Client: The target is a polymer-forming cytoskeletal protein from Comamonas: MSTFEIDFQEQNIRARVPAGSELTGSIAYSTGLLLEGKVSGNLQLNGSLVLLQSGHLDGMVEIHGDAYVLGQMSVEKALIHGVLHIGTGAAVSGFVQARDFQLHAGADVSASLNRLT

The starting antibody Fv, numbered sequentially along each chain, is: VH: QVQLQQSGSELVRPGASVKLSCKASGYDFEDRNIHWVKQRPGQGLEWIGTIYPFPDLAYYDEKFKNKATLTVDTSSSTAFMQLSSLTSEDSAVYFCTRRHRRGRTRLRFGYWGQGTLVTVSA VL: QAVVTQESALTTSPGETVTLTCRSSTGAVVGSHSANWVQEKPDHFFTGLIGDTSNRYPGVPARFSGSLIGHKAALTITGAQTEDESVYFCALRYNGVWVFGGGTKLTVL

Predicted complex (target, then binder):
């Protein structure tokens, strides 16, 4: 399949930051998050992250689930307890720990990627 | 109780388009994706694609990317499939089907609509 | 494109055990294919039976079970009933795309 399906129900995505919105500070969700806008600061999710092409995430991040990054992720540190998927056209920088990584052709990865043990 | 109520049969000419509907009730419409499936007489089933009402994203079998367009209207709890450039090969019964609720989301084809017959006549 | 193959027809008798199989053209069927089984009764009446290889839908009789056997997905009916006469379809998932088999017509005599 040439198209990357994201199972929004399996990933428990129940919250959304829409395009044009910008959140700054310490932000926590008890579910997964669909991020189309911008989040800066500290982000903690008790669920998976879907960061779409329009989305931007900056700062310190902890994800108790998988992460699907199709937009811009610039972190000091990200801790992802599941699999980090980095899609075509995505940019990821900073220090990233995850259980595992799946990188697609055309991803712009300047991050240090470190597998959890 | 979950119900998927599909629109009535369609008789259409080659080259036309048709828009089929699937009205959902008995659950929060945004909580489950809806699949569309084609059945020609004497043939098996063909998966066309699925649509997630939240966040309004669809995924298709490559065979149907230029044939089918999946949309939703959340305010009416209705999913739609538009079929374009109809040919006799599009004559079939079309079903909407939904995954199970109650944390059993891996039961992908639990609830089925009654089907909509589309007949493309020359 | 993957092809999913099922027996075209099977005949059994009430009380017998019958196994329907579901083969992938790409190789062995494994858990990630998330095999689903659906039943079609007359007048296009479809119901789900089994999902994710072995998980029975609520309300489905215990005589229906799903498994992986010999590199295939399998639907086993232990103690077939006359009302089990139906067409049974399997579906396998390939990176978000579902492929249905051609269906097995089960006759119970």
């Amino acid at each position: 399949m040439s198209t990357f399906e994201i199972d929004f129900q399996e990933q428990n995505i129940r919250a959304r930051v829409p395009a044009g919105s910008e959140l700054t500070g310490s932000i926590a969700y008890s579910t997964g998050l669909l991020l189309e806008g911008k989040v800066s600061g500290n982000l903690q999710l008790n669920g998976s992250l879907v960061l779409l092409q329009s989305g931007h995430l900056d700062g310190m991040v902890e994800i108790h689930g998988d992460a699907y990054v199709l937009g811009q992720m610039s972190v000091e540190k990200a801790l992802i307890h599941g699999v980090l998927h980095i899609g075509t056209g995505a940019a990821v920088s900073g220090f990233v720990q995850a259980r595992d990584f799946q990188l697609h052709a055309g991803a712009d990865v300047s991050a240090s990627l470190n597998r959890l043990t | 109780q979950v119900q998927l109520q599909q629109s009535g049969s369609e008789l259409v000419r080659p080259g036309a388009s048709v828009k089929l509907s699937c009205k959902a009730s008995g659950y929060d419409f945004e909580d489950r994706n809806i699949h569309w499936v084609k059945q020609r007489p004497g043939q098996g089933l063909e998966w066309i694609g699925t649509i997630y009402p939240f966040p309004d994203l669809a995924y298709y079998d490559e065979k149907f990317k230029n044939k089918a367009t999946l949309t939703v209207d959340t305010s009416s709890s209705t999913a739609f499939m538009q079929l374009s450039s109809l040919t006799s090969e599009d004559s079939a019964v079309y079903f909407c089907t939904r995954r199970h609720r109650r944390g059993r989301t891996r039961l992908r084809f639990g609830y089925w609509g009654q089907g909509t017959l589309v007949t493309v006549s020359a | 494109q993957a092809v999913v193959t099922q027996e075209s027809a099977l005949t059994t008798s009430p009380g017998e055990t019958v196994t329907l199989t579901c083969r992938s053209s790409t190789g062995a069927v494994v858990g990630s294919h998330s095999a689903n089984w659906v039943q079609e009764k007359p007048d296009h009446f479809f119901t789900g039976l089994i999902g994710d290889t072995s998980n029975r839908y609520p309300g489905v009789p215990a005589r229906f079970s799903g498994s992986l056997i010999g590199h295939k997905a399998a639907l086993t009916i232990t103690g077939a009933q006359t009302e089990d006469e139906s067409v049974y379809f399997c579906a396998l998932r390939y990176n978000g795309v579902w492929v249905f088999g051609g269906g097995t017509k089960l006759t119970v005599l």

Consultant: All structures and outcomes here come from prediction, not from measurement.

Client: The first candidate is H:Phe54Ile + H:Tyr59Asp. H:Phe54 rests against the target's Ile13, Arg16 and Leu34; H:Tyr59 touches Glu5 and hydrogen-bonds to Ile6's backbone. Should it bind worse?

Consultant: Yes, far worse, with no reliable pose predicted. Losing two CDR-H2 rings probably costs packing, and aspartate may repel Glu5. (H: and L: mark the binder's heavy and light chains; unprefixed residues are the target's.)

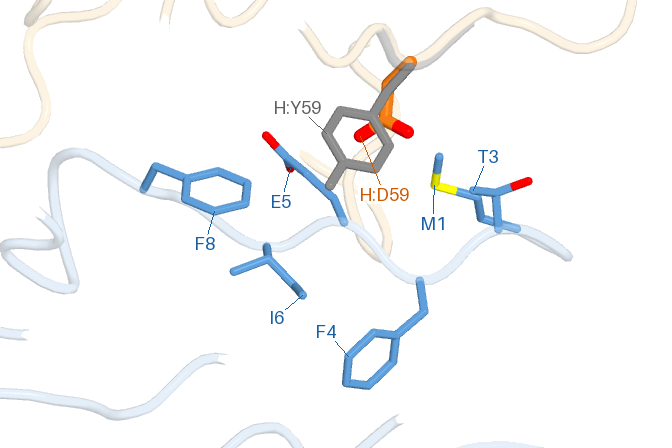
H:Tyr59Asp overlaid on the starting pose near Glu5 and Ile6, with the old side chain gray, the new orange and target residues blue. Only one of the repeated predictions is pictured each time, with dashes for its possible hydrogen bonds; the description keeps to bonds found in a majority of the models.

Client: H:Thr50 grazes Glu5, and L:Tyr94 has no consistent contact. Does H:Thr50Ile + L:Tyr94Phe favour binding or disfavour it?

Consultant: The prediction strongly disfavours it and leaves the placement uncertain. Each mutation removes a hydroxyl, but such sparse contacts don't explain the loss.

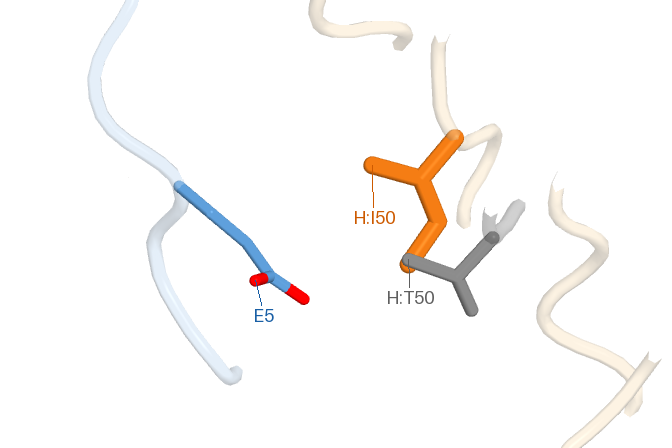
H:Thr50Ile beside Glu5.

Client: H:Pro55, next to H:Phe54, lies against Phe8 and Leu34. True or false: H:Phe54Ile + H:Pro55Glu weakens binding.

Consultant: True, predicted binding falls sharply, with no convincing pose. Besides losing the ring, this puts charge against a hydrophobic patch and may loosen the loop.

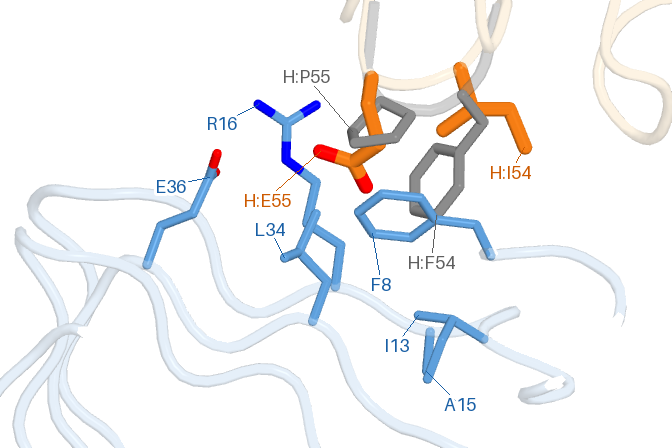
H:Phe54Ile + H:Pro55Glu overlaid on the starting pose near Phe8, Ile13, Arg16 and Leu34.

Client: H:Tyr52 hydrogen-bonds to Glu5 and covers Asp7, Phe8 and Gln9; H:Thr105 hydrogen-bonds to Glu10. Should H:Tyr52Arg + H:Thr105Arg bind worse?

Consultant: Yes, much worse by prediction, and no dependable pose emerges. Positive charge might seem suited to this acidic stretch, but arginine probably cannot reproduce the ring's fit.

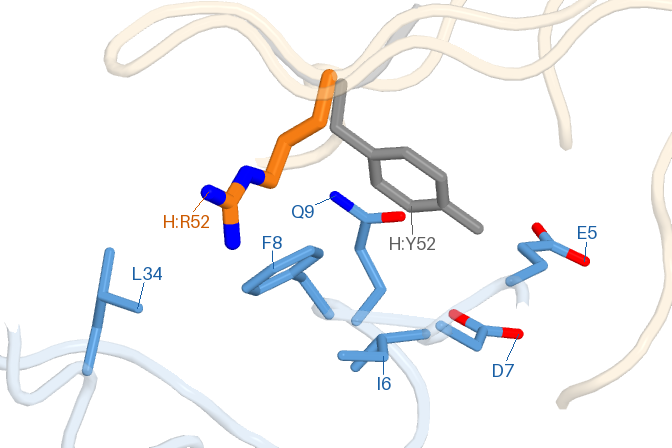
H:Tyr52Arg overlaid on the starting pose near Glu5, Asp7, Phe8 and Gln9.

Client: H:Asp31, in CDR-H1, brushes Gln9 and Arg14; H:Arg101 makes no lasting contact. Does H:Asp31Glu + H:Arg101Tyr favour binding?

Consultant: The prediction favours it, making this the parent sequence, the one later candidates build on. H:Glu31 forms a salt bridge with Arg14, plausibly through its longer reach. Backbone hydrogen bonds link H:Asn33 to Gln9 and H:Pro55 to Arg16, while H:Phe54 trades Leu34 for Arg14. H:Tyr101 stays clear of the target, though it could contribute indirectly.

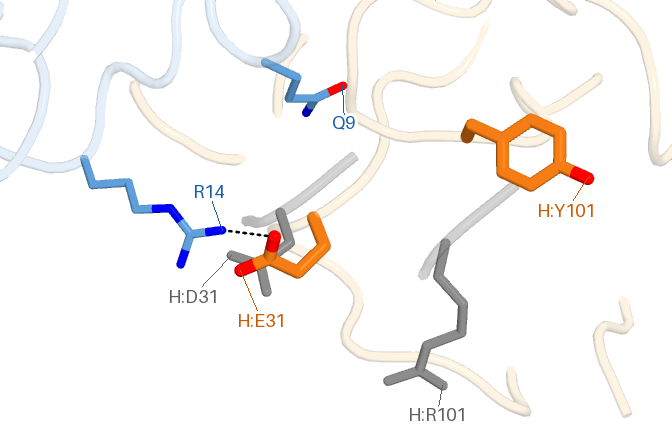
H:Asp31Glu + H:Arg101Tyr with Gln9 and Arg14.

Client: H:Phe54 now meets Ile13, Arg14 and Arg16, and L:Asn95 skims Thr3 and Glu5. True or false: H:Phe54Trp + L:Asn95Tyr binds less well than the parent sequence.

Consultant: False; it is predicted to bind better and becomes the parent sequence. H:Trp54 also reaches Ala15, while L:Tyr95 only grazes Thr3, Phe4 and Glu5. The broader indole may outweigh the lost H:Pro55–Arg16 and H:Arg102–Asn12 hydrogen bonds, though neither mutation is isolated.

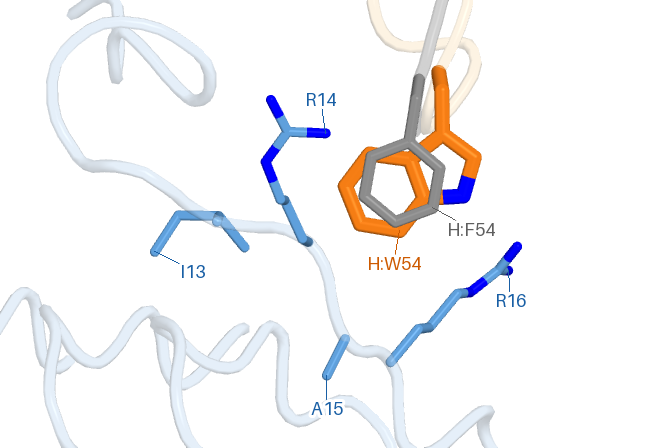
H:Phe54Trp with Ile13, Arg14, Ala15 and Arg16.

Client: H:Tyr52 here hydrogen-bonds to Glu5 and Asp7, and H:Arg108 forms salt bridges with Asp7 and Glu10. Should H:Tyr52Trp + H:Arg108Asp bind worse?

Consultant: Yes, far worse in the model. The pose shifts, H:Trp52 hydrogen-bonds to Ile6's backbone instead, and H:Asp108 disengages, probably repelled by the acids. The H:Glu31–Arg14 and H:Asn33–Gln9 links also disappear.

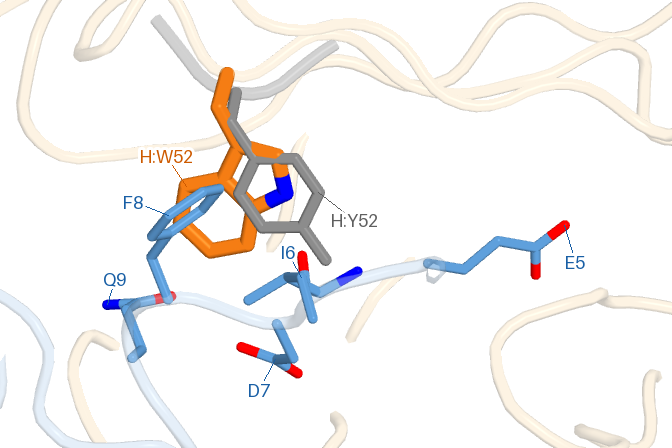
H:Tyr52Trp with Glu5, Ile6, Asp7, Phe8 and Gln9.

Client: H:Trp54 spans Ile13 through Arg16, and H:Arg104 pairs with Glu10. Does H:Trp54Leu + H:Arg104Tyr help binding or hinder it?

Consultant: It is expected to hinder it greatly, and the docking becomes unreliable. Leucine offers less surface and tyrosine cannot form a salt bridge; either could be responsible.

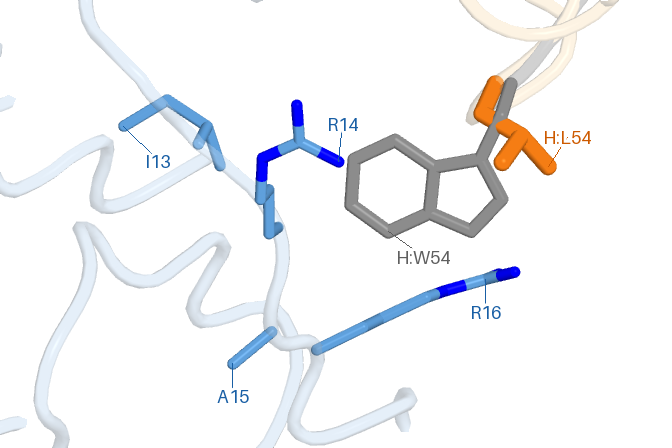
H:Trp54Leu overlaid on the parent's pose near Ile13 through Arg16.

Client: H:Arg99 forms a salt bridge with Asp7 and a hydrogen bond with Gln9. True or false: H:Trp54Gln + H:Arg99Lys, which also alters that tryptophan, weakens binding.

Consultant: True, the predicted drop is large, with no trustworthy pose. Glutamine lacks the broad aromatic face, and lysine, though positive, may not hold two partners as arginine's branched tip does.

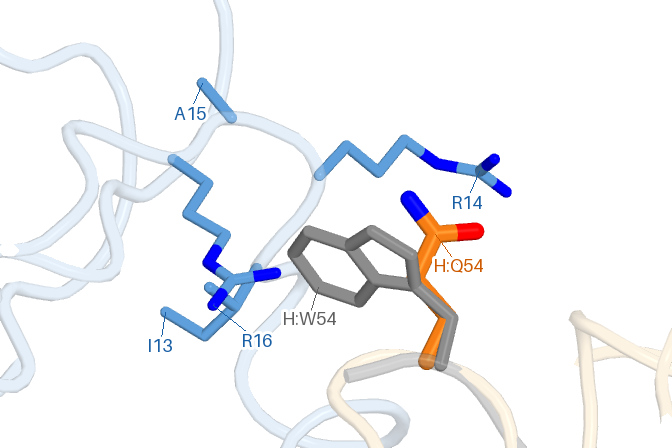
H:Trp54Gln overlaid on the parent's pose near Ile13 through Arg16.

Client: H:Leu57 leans on Phe8, and H:Arg106 pairs with Glu10. Should H:Leu57Ile + H:Arg106Lys bind worse?

Consultant: No, it should bind better by prediction, and it becomes the parent sequence. Both residues keep their chemistry and partners, while the H:Arg102–Arg14 contact and H:Arg108–Glu10 bridge vanish. Separating two arginines might help, but the contacts don't clearly explain the gain.

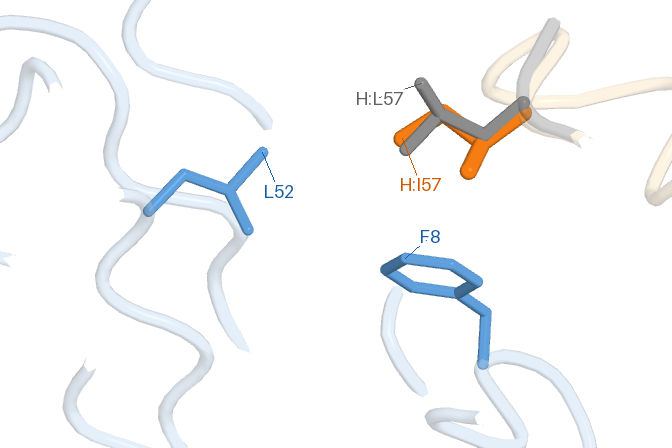
H:Leu57Ile with Phe8 and Leu52.

Client: H:Tyr52 still hydrogen-bonds to Glu5, while H:Leu107 has no regular partner. Does H:Tyr52Trp + H:Leu107Ile favour binding?

Consultant: The model heavily disfavours it. H:Trp52 again swaps Glu5 for Ile6's backbone, and H:Ile107 remains unengaged. H:Trp54 loses Ala15, and the H:Glu31 and H:Asn33 links break, suggesting that the bulkier ring disturbs its neighbours.

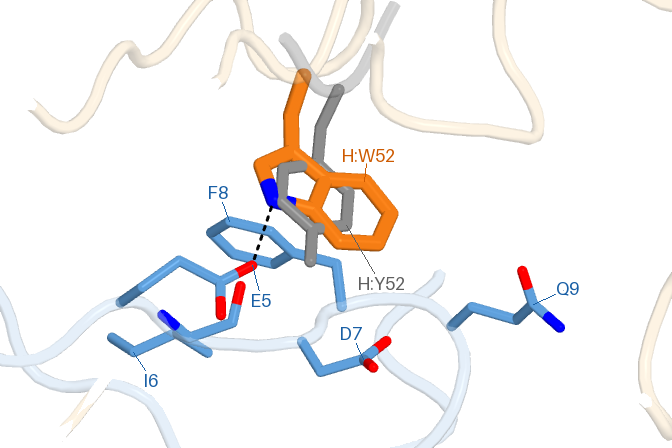
H:Tyr52Trp with Glu5 through Gln9.

Client: With H:Trp54 covering Ile13 through Arg16 and H:Arg99 holding Asp7 and Gln9, true or false: H:Trp54Phe + H:Arg99Tyr binds less well.

Consultant: True, computed binding is much weaker. H:Phe54 misses Arg16, H:Tyr99 holds neither partner, and the H:Glu31 and H:Asn33 links go. Phenylalanine served in earlier designs, so losing the arginine is the likelier main cause.

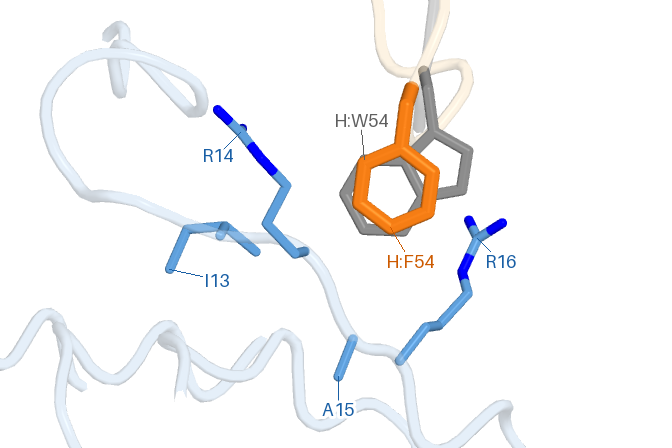
H:Trp54Phe with Ile13 through Arg16.

Client: H:Arg32 only brushes Gln9, while H:Tyr52 lies along Glu5 and Asp7 through Gln9. Should H:Arg32Gly + H:Tyr52Trp bind worse?

Consultant: Yes, it is predicted to be worse, though less drastically. H:Gly32 still grazes Gln9, and this time H:Trp52 keeps the Glu5 hydrogen bond, perhaps softening the loss. Yet the H:Glu31 and H:Asn33 links break, as in every candidate with H:Trp52.

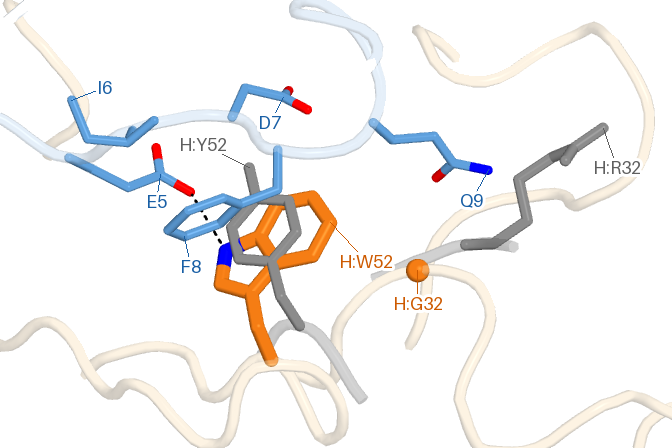
H:Arg32Gly + H:Tyr52Trp with Glu5 through Gln9.

Client: H:Tyr59 now contacts Phe4, Glu5, Ile6 and Phe8; H:Arg104 bridges to Glu10 and Asp66. Does H:Tyr59Met + H:Arg104Asn favour binding?

Consultant: It is predicted to harm binding severely, with no clear pose. Methionine lacks the ring and the hydroxyl that probably bonds to Ile6's backbone, while asparagine is short and uncharged.

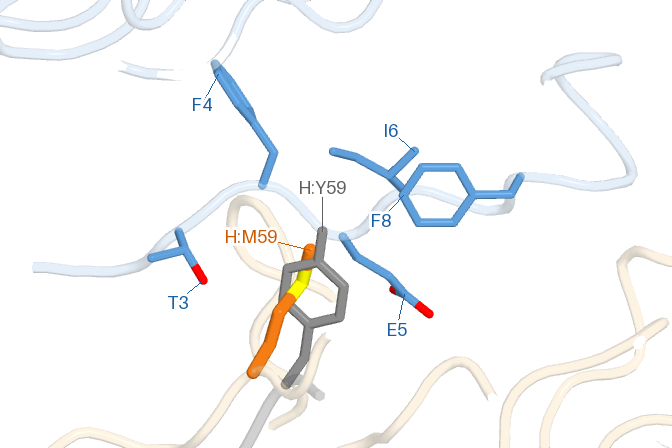
H:Tyr59Met overlaid on the parent's pose near Phe4, Glu5, Ile6 and Phe8.

Client: H:Arg32 skims Gln9, and L:Tyr95 skims Thr3 through Glu5. True or false: H:Arg32Lys + L:Tyr95Phe weakens binding.

Consultant: False; predicted binding is about the same, and the parent sequence stays. H:Lys32 still grazes Gln9, and L:Phe95 only Thr3. These peripheral positions apparently tolerate conservative changes.

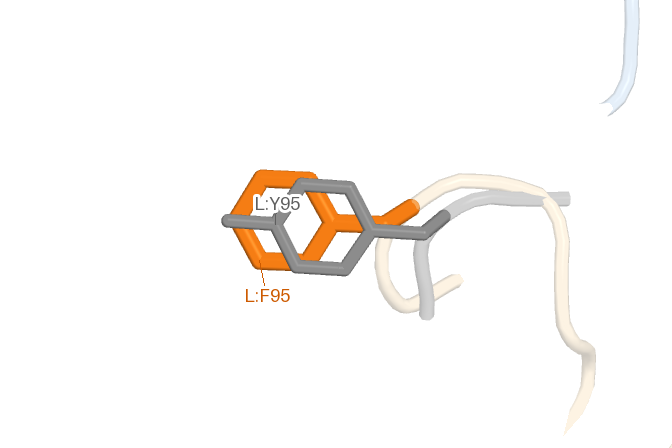
L:Tyr95Phe, with no target residue near enough to draw.

Client: H:Tyr101 has no stable contact. H:Arg102 rests on Gln9, shares a backbone hydrogen bond with Glu10 and sits near the like-charged Arg14. Should H:Tyr101Arg + H:Arg102Gly bind worse?

Consultant: Yes, the model makes it far worse. Neither new residue engages the target, and the H:Glu31–Arg14 bridge is lost. Glycine may loosen CDR-H3, outweighing any relief from repulsion, though the reversion at H:101 could also matter.

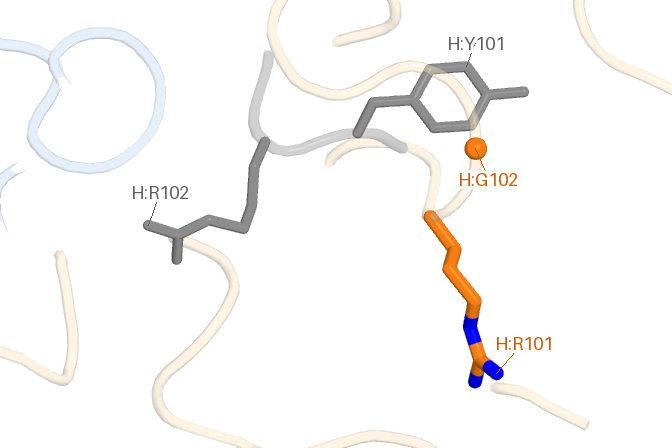
H:Tyr101Arg + H:Arg102Gly, with the parent overlaid on the new pose and no target residue near enough to draw.

Client: Which design comes out best?

Consultant: The one carrying H:Asp31Glu + H:Phe54Trp + H:Leu57Ile + H:Arg101Tyr + H:Arg106Lys + L:Asn95Tyr. It is predicted to bind far better than the start, with a confidently modelled interface: VH: QVQLQQSGSELVRPGASVKLSCKASGYDFEERNIHWVKQRPGQGLEWIGTIYPWPDIAYYDEKFKNKATLTVDTSSSTAFMQLSSLTSEDSAVYFCTRRHYRGRTKLRFGYWGQGTLVTVSA VL: QAVVTQESALTTSPGETVTLTCRSSTGAVVGSHSANWVQEKPDHFFTGLIGDTSNRYPGVPARFSGSLIGHKAALTITGAQTEDESVYFCALRYYGVWVFGGGTKLTVL

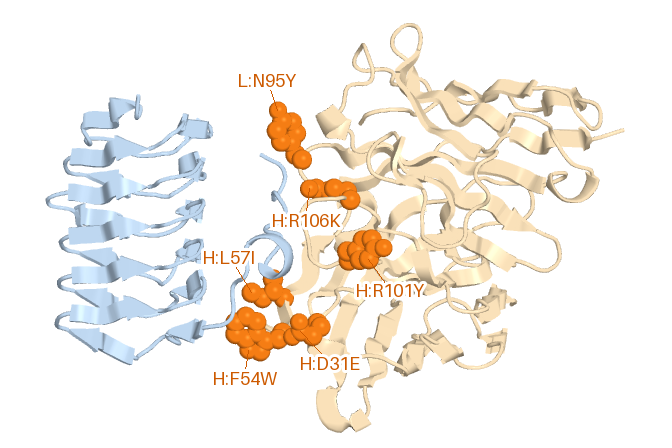
The final complex, with the target pale blue, the binder pale orange and the mutated side chains as orange spheres.

Client: What does this target want from a binder?

Consultant: The predictions favour aromatic packing from CDR-H2: H:Tyr52 and H:Tyr59 hydrogen-bonding along the stretch from Phe4 to Gln9, and H:Trp54 across Ile13 through Arg16. Nonpolar H:Pro55 and H:Ile57 cover Phe8.

They also favour matched charges: H:Arg99 and H:Arg108 at Asp7, H:Arg104 and H:Lys106 at Glu10, L:Arg93 at Glu5, and H:Glu31 reaching Arg14. H:Asn33 and H:Arg102 add backbone hydrogen bonds.

Mutations came in pairs, so individual blame is inferred, but the predictions argue against nonaromatic residues at H:54 or H:59, tryptophan or arginine at H:52, acids facing the target's acids or Phe8, and removing the CDR-H3 arginines at H:99, H:102, H:104 or H:108.